User: How does this 70-residue minibinder sit on its target, a YhcH/YjgK/YiaL family protein from Sporomusaceae?

Target: MIVGHMRYLEQDRQWLPTEVVKVLDWMAAADWNRLEDGRYELEGAEVYVGVQHYKTTPAAEKQPESHQAYVDIQYMPLGREVIGAEPLTDEHEESSIELEERDLIFYHEGVQESSLVLAPGMYAVFFPWDVHRPGCRATEAAETVCKAVGKVRVERLVREEE

Starting design: HEKIARLIEAVRTLGPQGASLRKIRRYYERARAAGDARSTAFYEGQLRRWARAFAPFFPPQRAEILRLLR

Computed backbone of the complex, before any changes:
Amino acid sequence: MIVGHMRYLEQDRQWLPTEVVKVLDWMAAADWNRLEDGRYELEGAEVYVGVQHYKTTPAAEKQPESHQAYVDIQYMPLGREVIGAEPLTDEHEESSIELEERDLIFYHEGVQESSLVLAPGMYAVFFPWDVHRPGCRATEAAETVCKAVGKVRVERLVREEE
Amino acid sequence: HEKIARLIEAVRTLGPQGASLRKIRRYYERARAAGDARSTAFYEGQLRRWARAFAPFFPPQRAEILRLLR
């Protein structure tokens, strides 16, 4: 898991995978006050960003999840949520395996979960070994958030290794 | 199929990345045991893509991983 803030992207770009920076640059340039919900394809199905406006829910109603085909880049331009996060272990028990349909594995519960407050300007990069439980409320009240979820196919991370 | 087993062996001792690979392997083995050719092919593809993408994160095993993917 990589956690950062858009204000430091110019400094941090040298440590980040090139395809991750490509997505973060798109997110930094977008007009979040006007951008509508939807899927924005940077490179078809291989690199895209999903934009959603929603209300946060109680953490108890959220299941931990992971992906296998994509690296997940979650960016918070507006609002705030808590994301439960931890490394994947053999102790994580799958509640649902939806890899063929949605590139998702859900788990019954966390093992040693930490809480990340994803606040405006922050981003988090989740690799396939990063279990995360997104969309949790930061307070007792639901918050309306705008969240961008960038997706980069894992094959794109290796193109320079041939 | 033997290449998949060698690939899993090359990374079996790794922490969270190894756990991810072991889960994909289990799904592959279940699909194969069930005679589900479509899901078997899907999980084989996932194992290969995963190993190729993340070989740089396994410096001691990188050369063996890349050799098995050729």

Model: All structures and binding outcomes here are computed, not measured. On binder helix 2, Arg22 forms a salt bridge with target Asp90, Lys23 and Arg26 pair with target Glu94, and Tyr27 lies against target Ile97, Leu99 and Ile105. On helix 3, Phe42 covers target Leu99 and Glu100, while Trp50 meets target Pro128. This design is the baseline until a mutant beats it.

User: Say whether arginine in place of Lys23 hurts or helps binding.

Model: It is predicted to help, and becomes the baseline. Arginine keeps lysine's salt bridge to target Glu94 and hydrogen bond to the target His92 backbone. Its branched tip also bonds to the target Thr89 backbone, which may explain the gain.

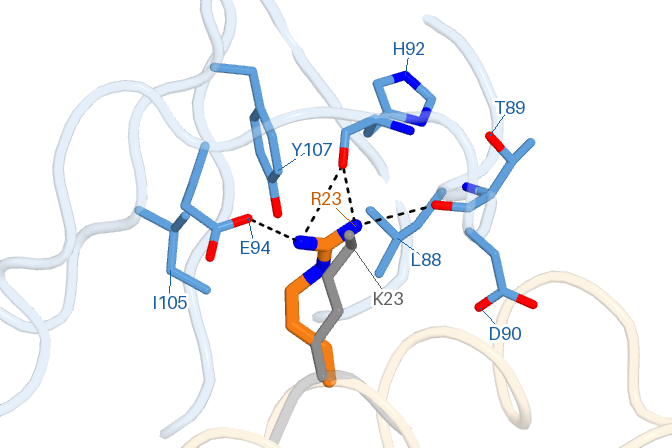
Arginine (orange) in place of Lys23 (gray), with target residues including Thr89, His92 and Glu94 in blue. Throughout, dashed lines are the polar contacts of just the one model drawn; the description keeps to bonds found in a majority of the models.

User: How does lysine back in place of Arg23, with phenylalanine in place of Arg49, compare with the baseline?

Model: Its predicted affinity is higher, so both edits stay. On helix 3, Arg49 sat near the like-charged target Arg153; phenylalanine instead rests against target Val154, Glu155, Val158 and Glu160. Only Phe49 now differs from the start, so it earns the credit, probably through added packing and less repulsion.

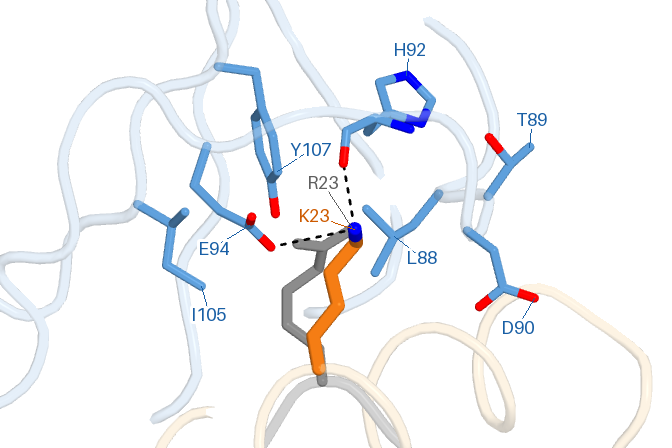
Lysine in place of Arg23, near target Leu88, His92 and Glu94.

User: Would I regret ordering isoleucine in place of Trp50 with tyrosine in place of Ala55?

Model: Probably; predicted binding gets far worse. On helix 3, Trp50 contacted target Pro128, Trp129 and Val154, while Ala55 grazed target Glu161. The mutant cannot be placed reliably on the target, so blaming the lost ring is only an inference.

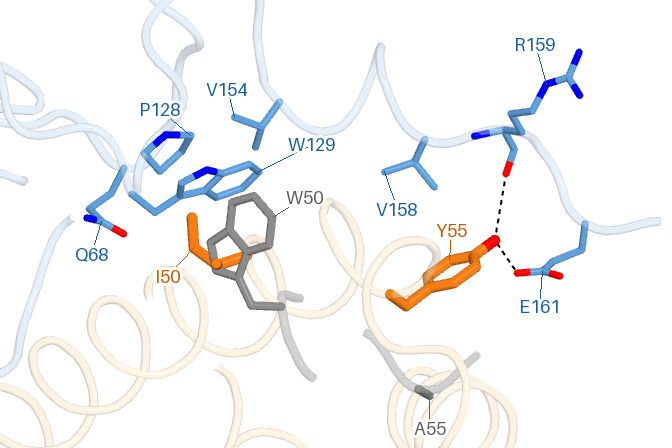
Isoleucine and tyrosine in place of Trp50 and Ala55, with target Pro128, Trp129 and Glu161.

User: Suppose someone put glutamate in place of Arg22 and arginine in place of Lys23. Is that an upgrade?

Model: No, a predicted downgrade. Arg23 still pairs with target Glu94, but position 22 loses its salt bridge to target Asp90. Since Arg23 alone helped earlier, the charge reversal beside an acidic loop is the likelier cause.

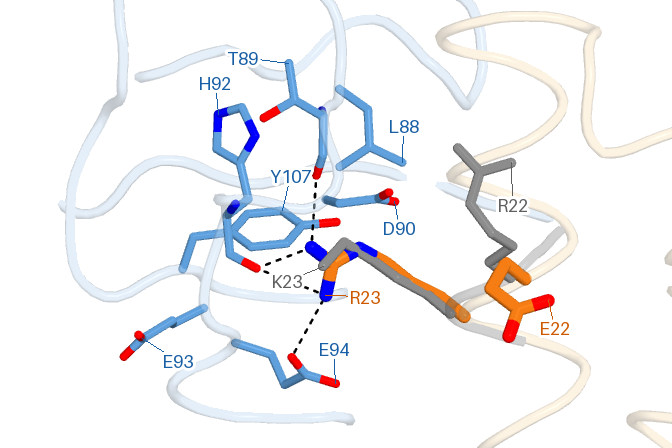
Glutamate and arginine in place of Arg22 and Lys23, near target Asp90 and Glu94.

User: Does glutamate in place of Ala5, with tyrosine in place of Phe42, cost anything?

Model: No, modelled binding holds, and the baseline stands. Position 5, on helix 1, makes no lasting contact either way. Tyrosine preserves the ring's packing against target Leu99 and Glu100, adding a hydrogen bond to the former's backbone without evident benefit.

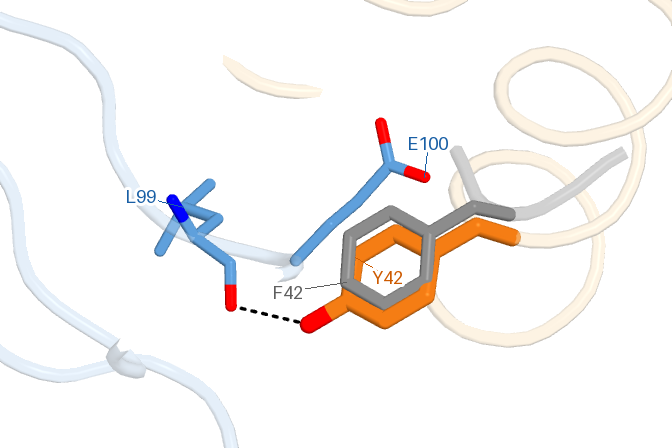
Tyrosine in place of Phe42, near target Leu99 and Glu100.

User: Does binding survive serine in place of His1 and arginine in place of Gln46?

Model: Yes, it is predicted to improve, and both carry forward. On helix 3, Gln46 only brushed the target; the longer arginine hydrogen-bonds to target Gln68 and pairs with target Glu155, despite nearing target Arg153. Position 1 stays off the interface, so Arg46 probably matters more, though it is not tested alone.

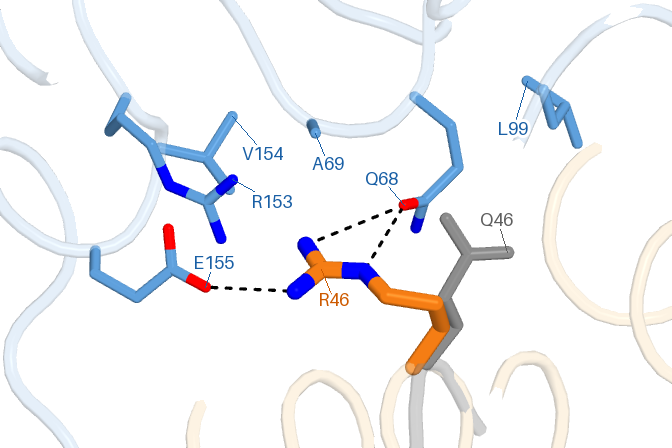
Arginine in place of Gln46, near target Gln68, Arg153 and Glu155.

User: Does histidine in place of Gln17, with phenylalanine in place of Trp50, hurt or help?

Model: It hurts predicted binding. Position 17, on helix 2, lets go of target Trp129. The smaller ring at 50 keeps target Gln68 and Pro128 but loses target Trp129 and Val154. Either edit could be responsible.

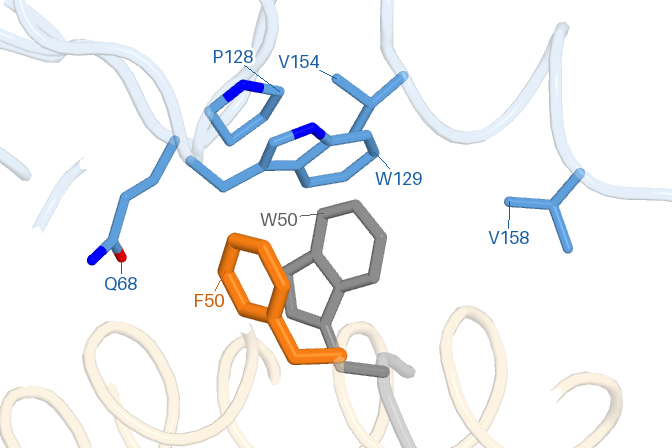
Phenylalanine in place of Trp50, near target Pro128, Trp129 and Val154.

User: How does serine in place of Leu66 compare?

Model: It closely matches the baseline's predicted affinity and is not kept. This helix 4 position loses its contact with target Glu161, which appears dispensable.

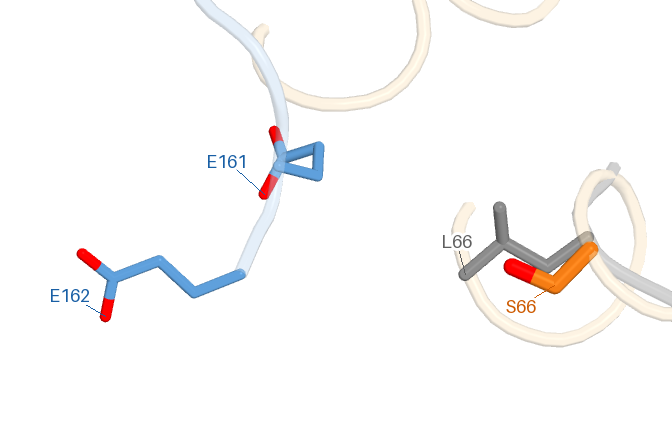
Serine in place of Leu66, near target Glu161 and Glu162.

User: Would I regret alanine in place of Arg52 with isoleucine in place of Leu66?

Model: Probably; computed binding worsens. Arg52, on helix 3, skimmed target Glu160 and Glu161, and Leu66 touched the latter; neither replacement holds a contact. Since serine is tolerated at 66, losing arginine's attraction to those acids is a plausible cause.

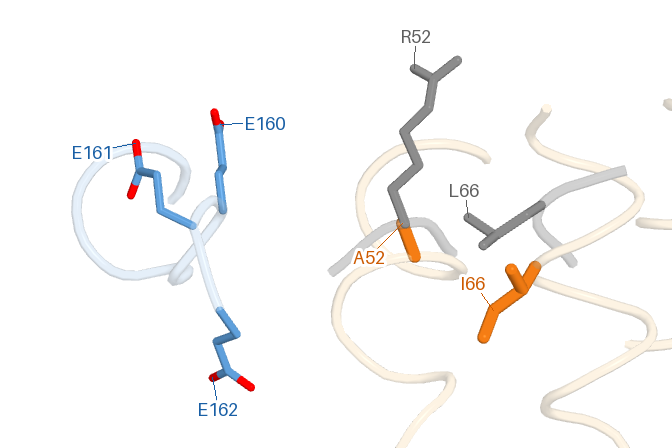
Alanine and isoleucine in place of Arg52 and Leu66, near target Glu160 and Glu161.

User: Would tryptophan in place of Phe54, with lysine in place of Leu66, be an upgrade?

Model: No, the prediction is more of a wash, and neither stays. On helix 3, tryptophan reaches target Trp129, whereas the baseline's Phe54 has no stable contact. Lysine trades leucine's packing for a glancing approach to target Glu161 and Glu162.

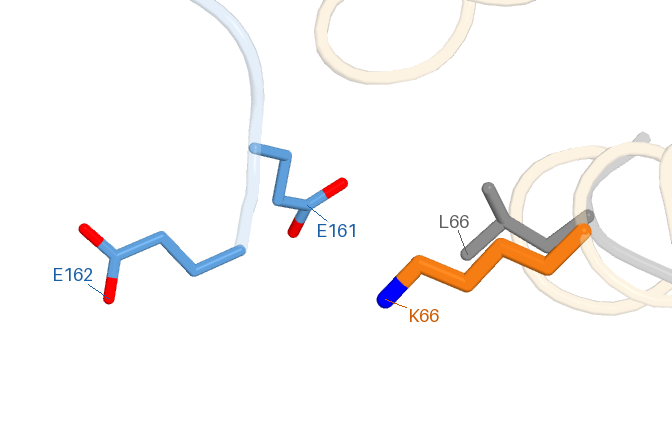
Lysine in place of Leu66, near target Glu161 and Glu162.

User: Does alanine in place of Arg25 cost anything?

Model: No, it gains predicted binding and joins the baseline. Neither residue at this helix 2 position engages the target, so direct contacts do not explain the result. Elsewhere, binder Trp50 gains a hydrogen bond to the target Gln68 backbone, while binder Pro16 and Gln17 leave target Trp129.

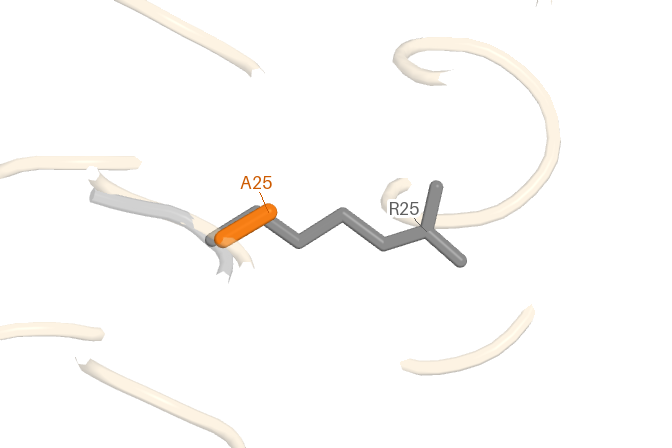
Alanine in place of Arg25, with no target residue close enough to draw.

User: Does binding survive leucine in place of both Ser20 and Phe54?

Model: Yes, modelled binding improves, making this the baseline. On helix 2, Leu20 exchanges serine's hydrogen bond to target Gln68 for packing against that residue and target Leu88. Leu54 loosens contact with target Trp129, and binder Arg46 loses its salt bridge. New nonpolar contact at 20 may outweigh those losses, but the edits are not separated.

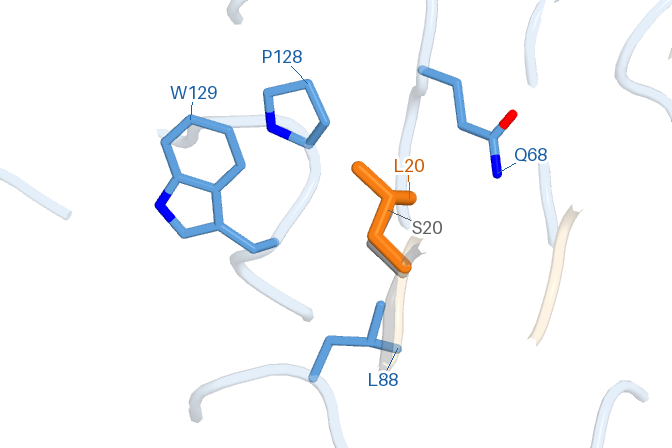
Leucine in place of Ser20, near target Gln68 and Leu88.

User: Say whether asparagine in place of Lys23 hurts or helps.

Model: Neither, by prediction, so lysine stays. The shorter, neutral asparagine gives up the bonds to target Glu94 and His92. Perhaps it can because binder Arg26 and Tyr27 also engage that glutamate.

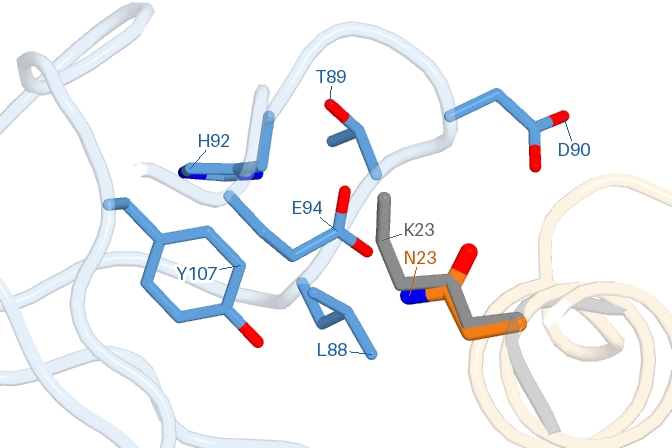
Asparagine in place of Lys23, near target Leu88, His92 and Glu94.

User: How does glutamine in place of Phe42, with valine in place of Arg52, compare?

Model: It falls far short of the baseline in predicted affinity. Glutamine touches target Glu100 but loses target Leu99, and binder Ser39 loses its hydrogen bond to that glutamate. Valine drops arginine's light contact with target Glu160 and Glu161. Both edits may contribute.

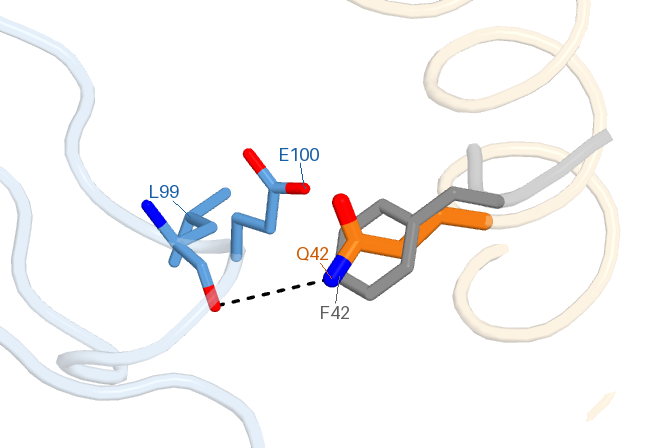
Glutamine in place of Phe42, near target Leu99 and Glu100.

User: Would I regret lysine in place of Phe42 with serine in place of Arg46?

Model: Probably; binding is expected to weaken. Lysine keeps target Glu100 but, unlike the ring, misses the nonpolar target Leu99. Serine seems too short to replace arginine's hydrogen bond to target Gln68.

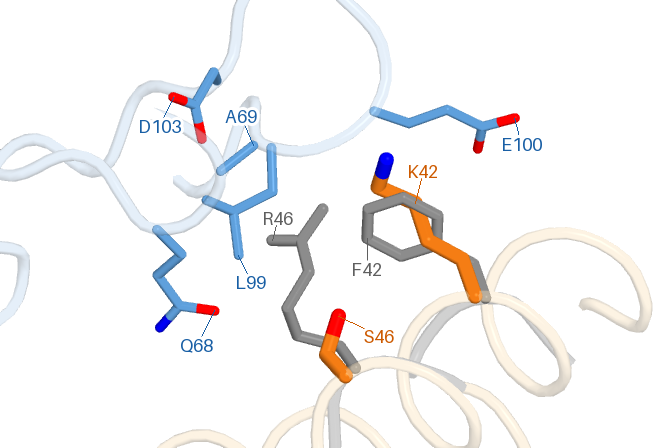
Lysine and serine in place of Phe42 and Arg46, near target Gln68, Leu99 and Glu100.

User: Suppose histidine goes in place of Leu20 and methionine in place of Trp50. An upgrade?

Model: No, a computed downgrade. Histidine stays against target Gln68 but swaps target Leu88 for Pro128. Methionine retains only target Val154 from tryptophan's broad footprint, and has no ring NH to bond to the target Gln68 backbone.

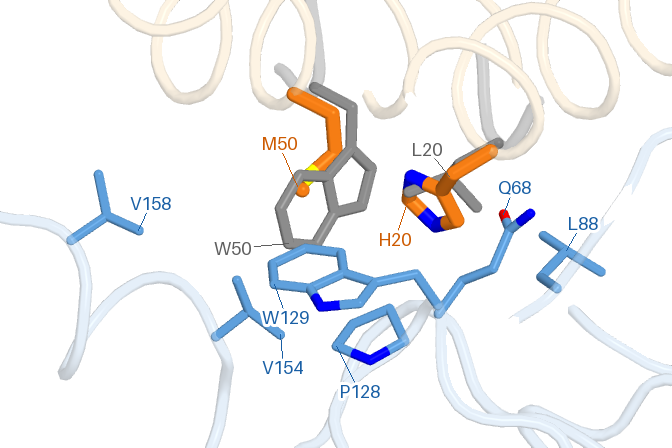
Histidine and methionine in place of Leu20 and Trp50, near target Gln68, Leu88 and Val154.

User: Does valine in place of Phe42, with phenylalanine in place of Leu54, cost anything?

Model: Yes, a large loss of binding is predicted. Valine misses target Leu99 and hardly reaches target Glu100, while Phe54 regains packing against target Trp129. Earlier baselines carried Phe54, so suspicion falls on the small side chain at 42.

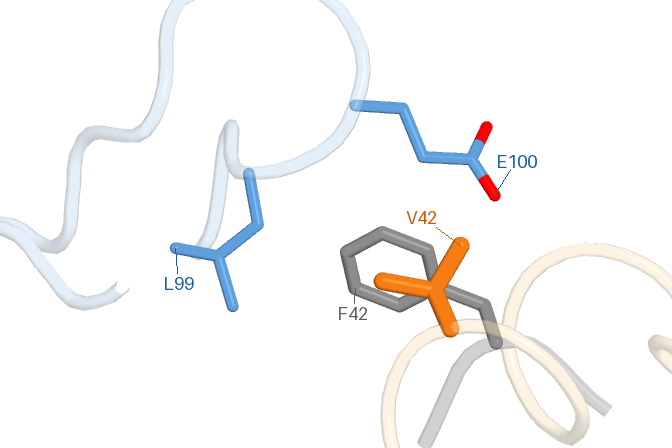
Valine in place of Phe42, near target Leu99 and Glu100.

User: Which design comes out best?

Model: The baseline carrying Ser1, Leu20, Ala25, Arg46, Phe49 and Leu54. Its predicted binding is far better than the starting design's, and its interface is modelled with confidence.

Final design: SEKIARLIEAVRTLGPQGALLRKIARYYERARAAGDARSTAFYEGRLRFWARALAPFFPPQRAEILRLLR

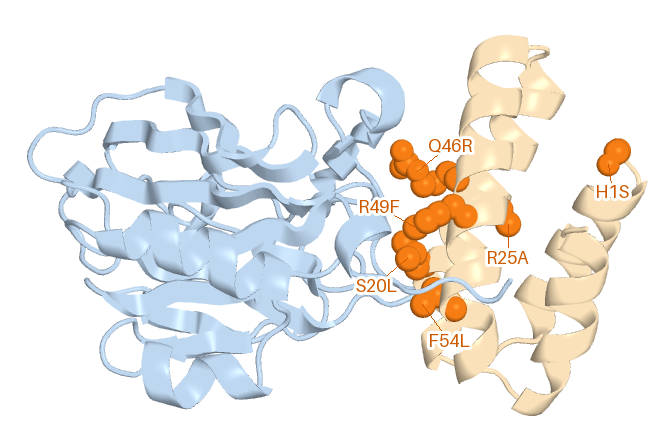
The final complex, with the target pale blue, the binder pale orange and side chains that differ from the start as orange spheres.

User: What does this target want from a binder?

Model: The predictions favor aromatic side chains along helix 3: phenylalanine or tyrosine at 42 over target Leu99, phenylalanine at 49 against target Val154, and tryptophan at 50 spanning target Gln68, Pro128 and Trp129. They also favor arginine at 46 reaching target Gln68, leucine at 20 beside target Leu88, and positive charge at 22 and 52 near the target's acidic loops. Binder Arg26 and Tyr27 hold target Glu94 but are untested, while positions 23 and 66 tolerate change.

The things to avoid appear to be a nonaromatic residue at 42, a smaller one at 50 and an acid at 22. Much of this rests on paired edits, so most individual roles remain inferred.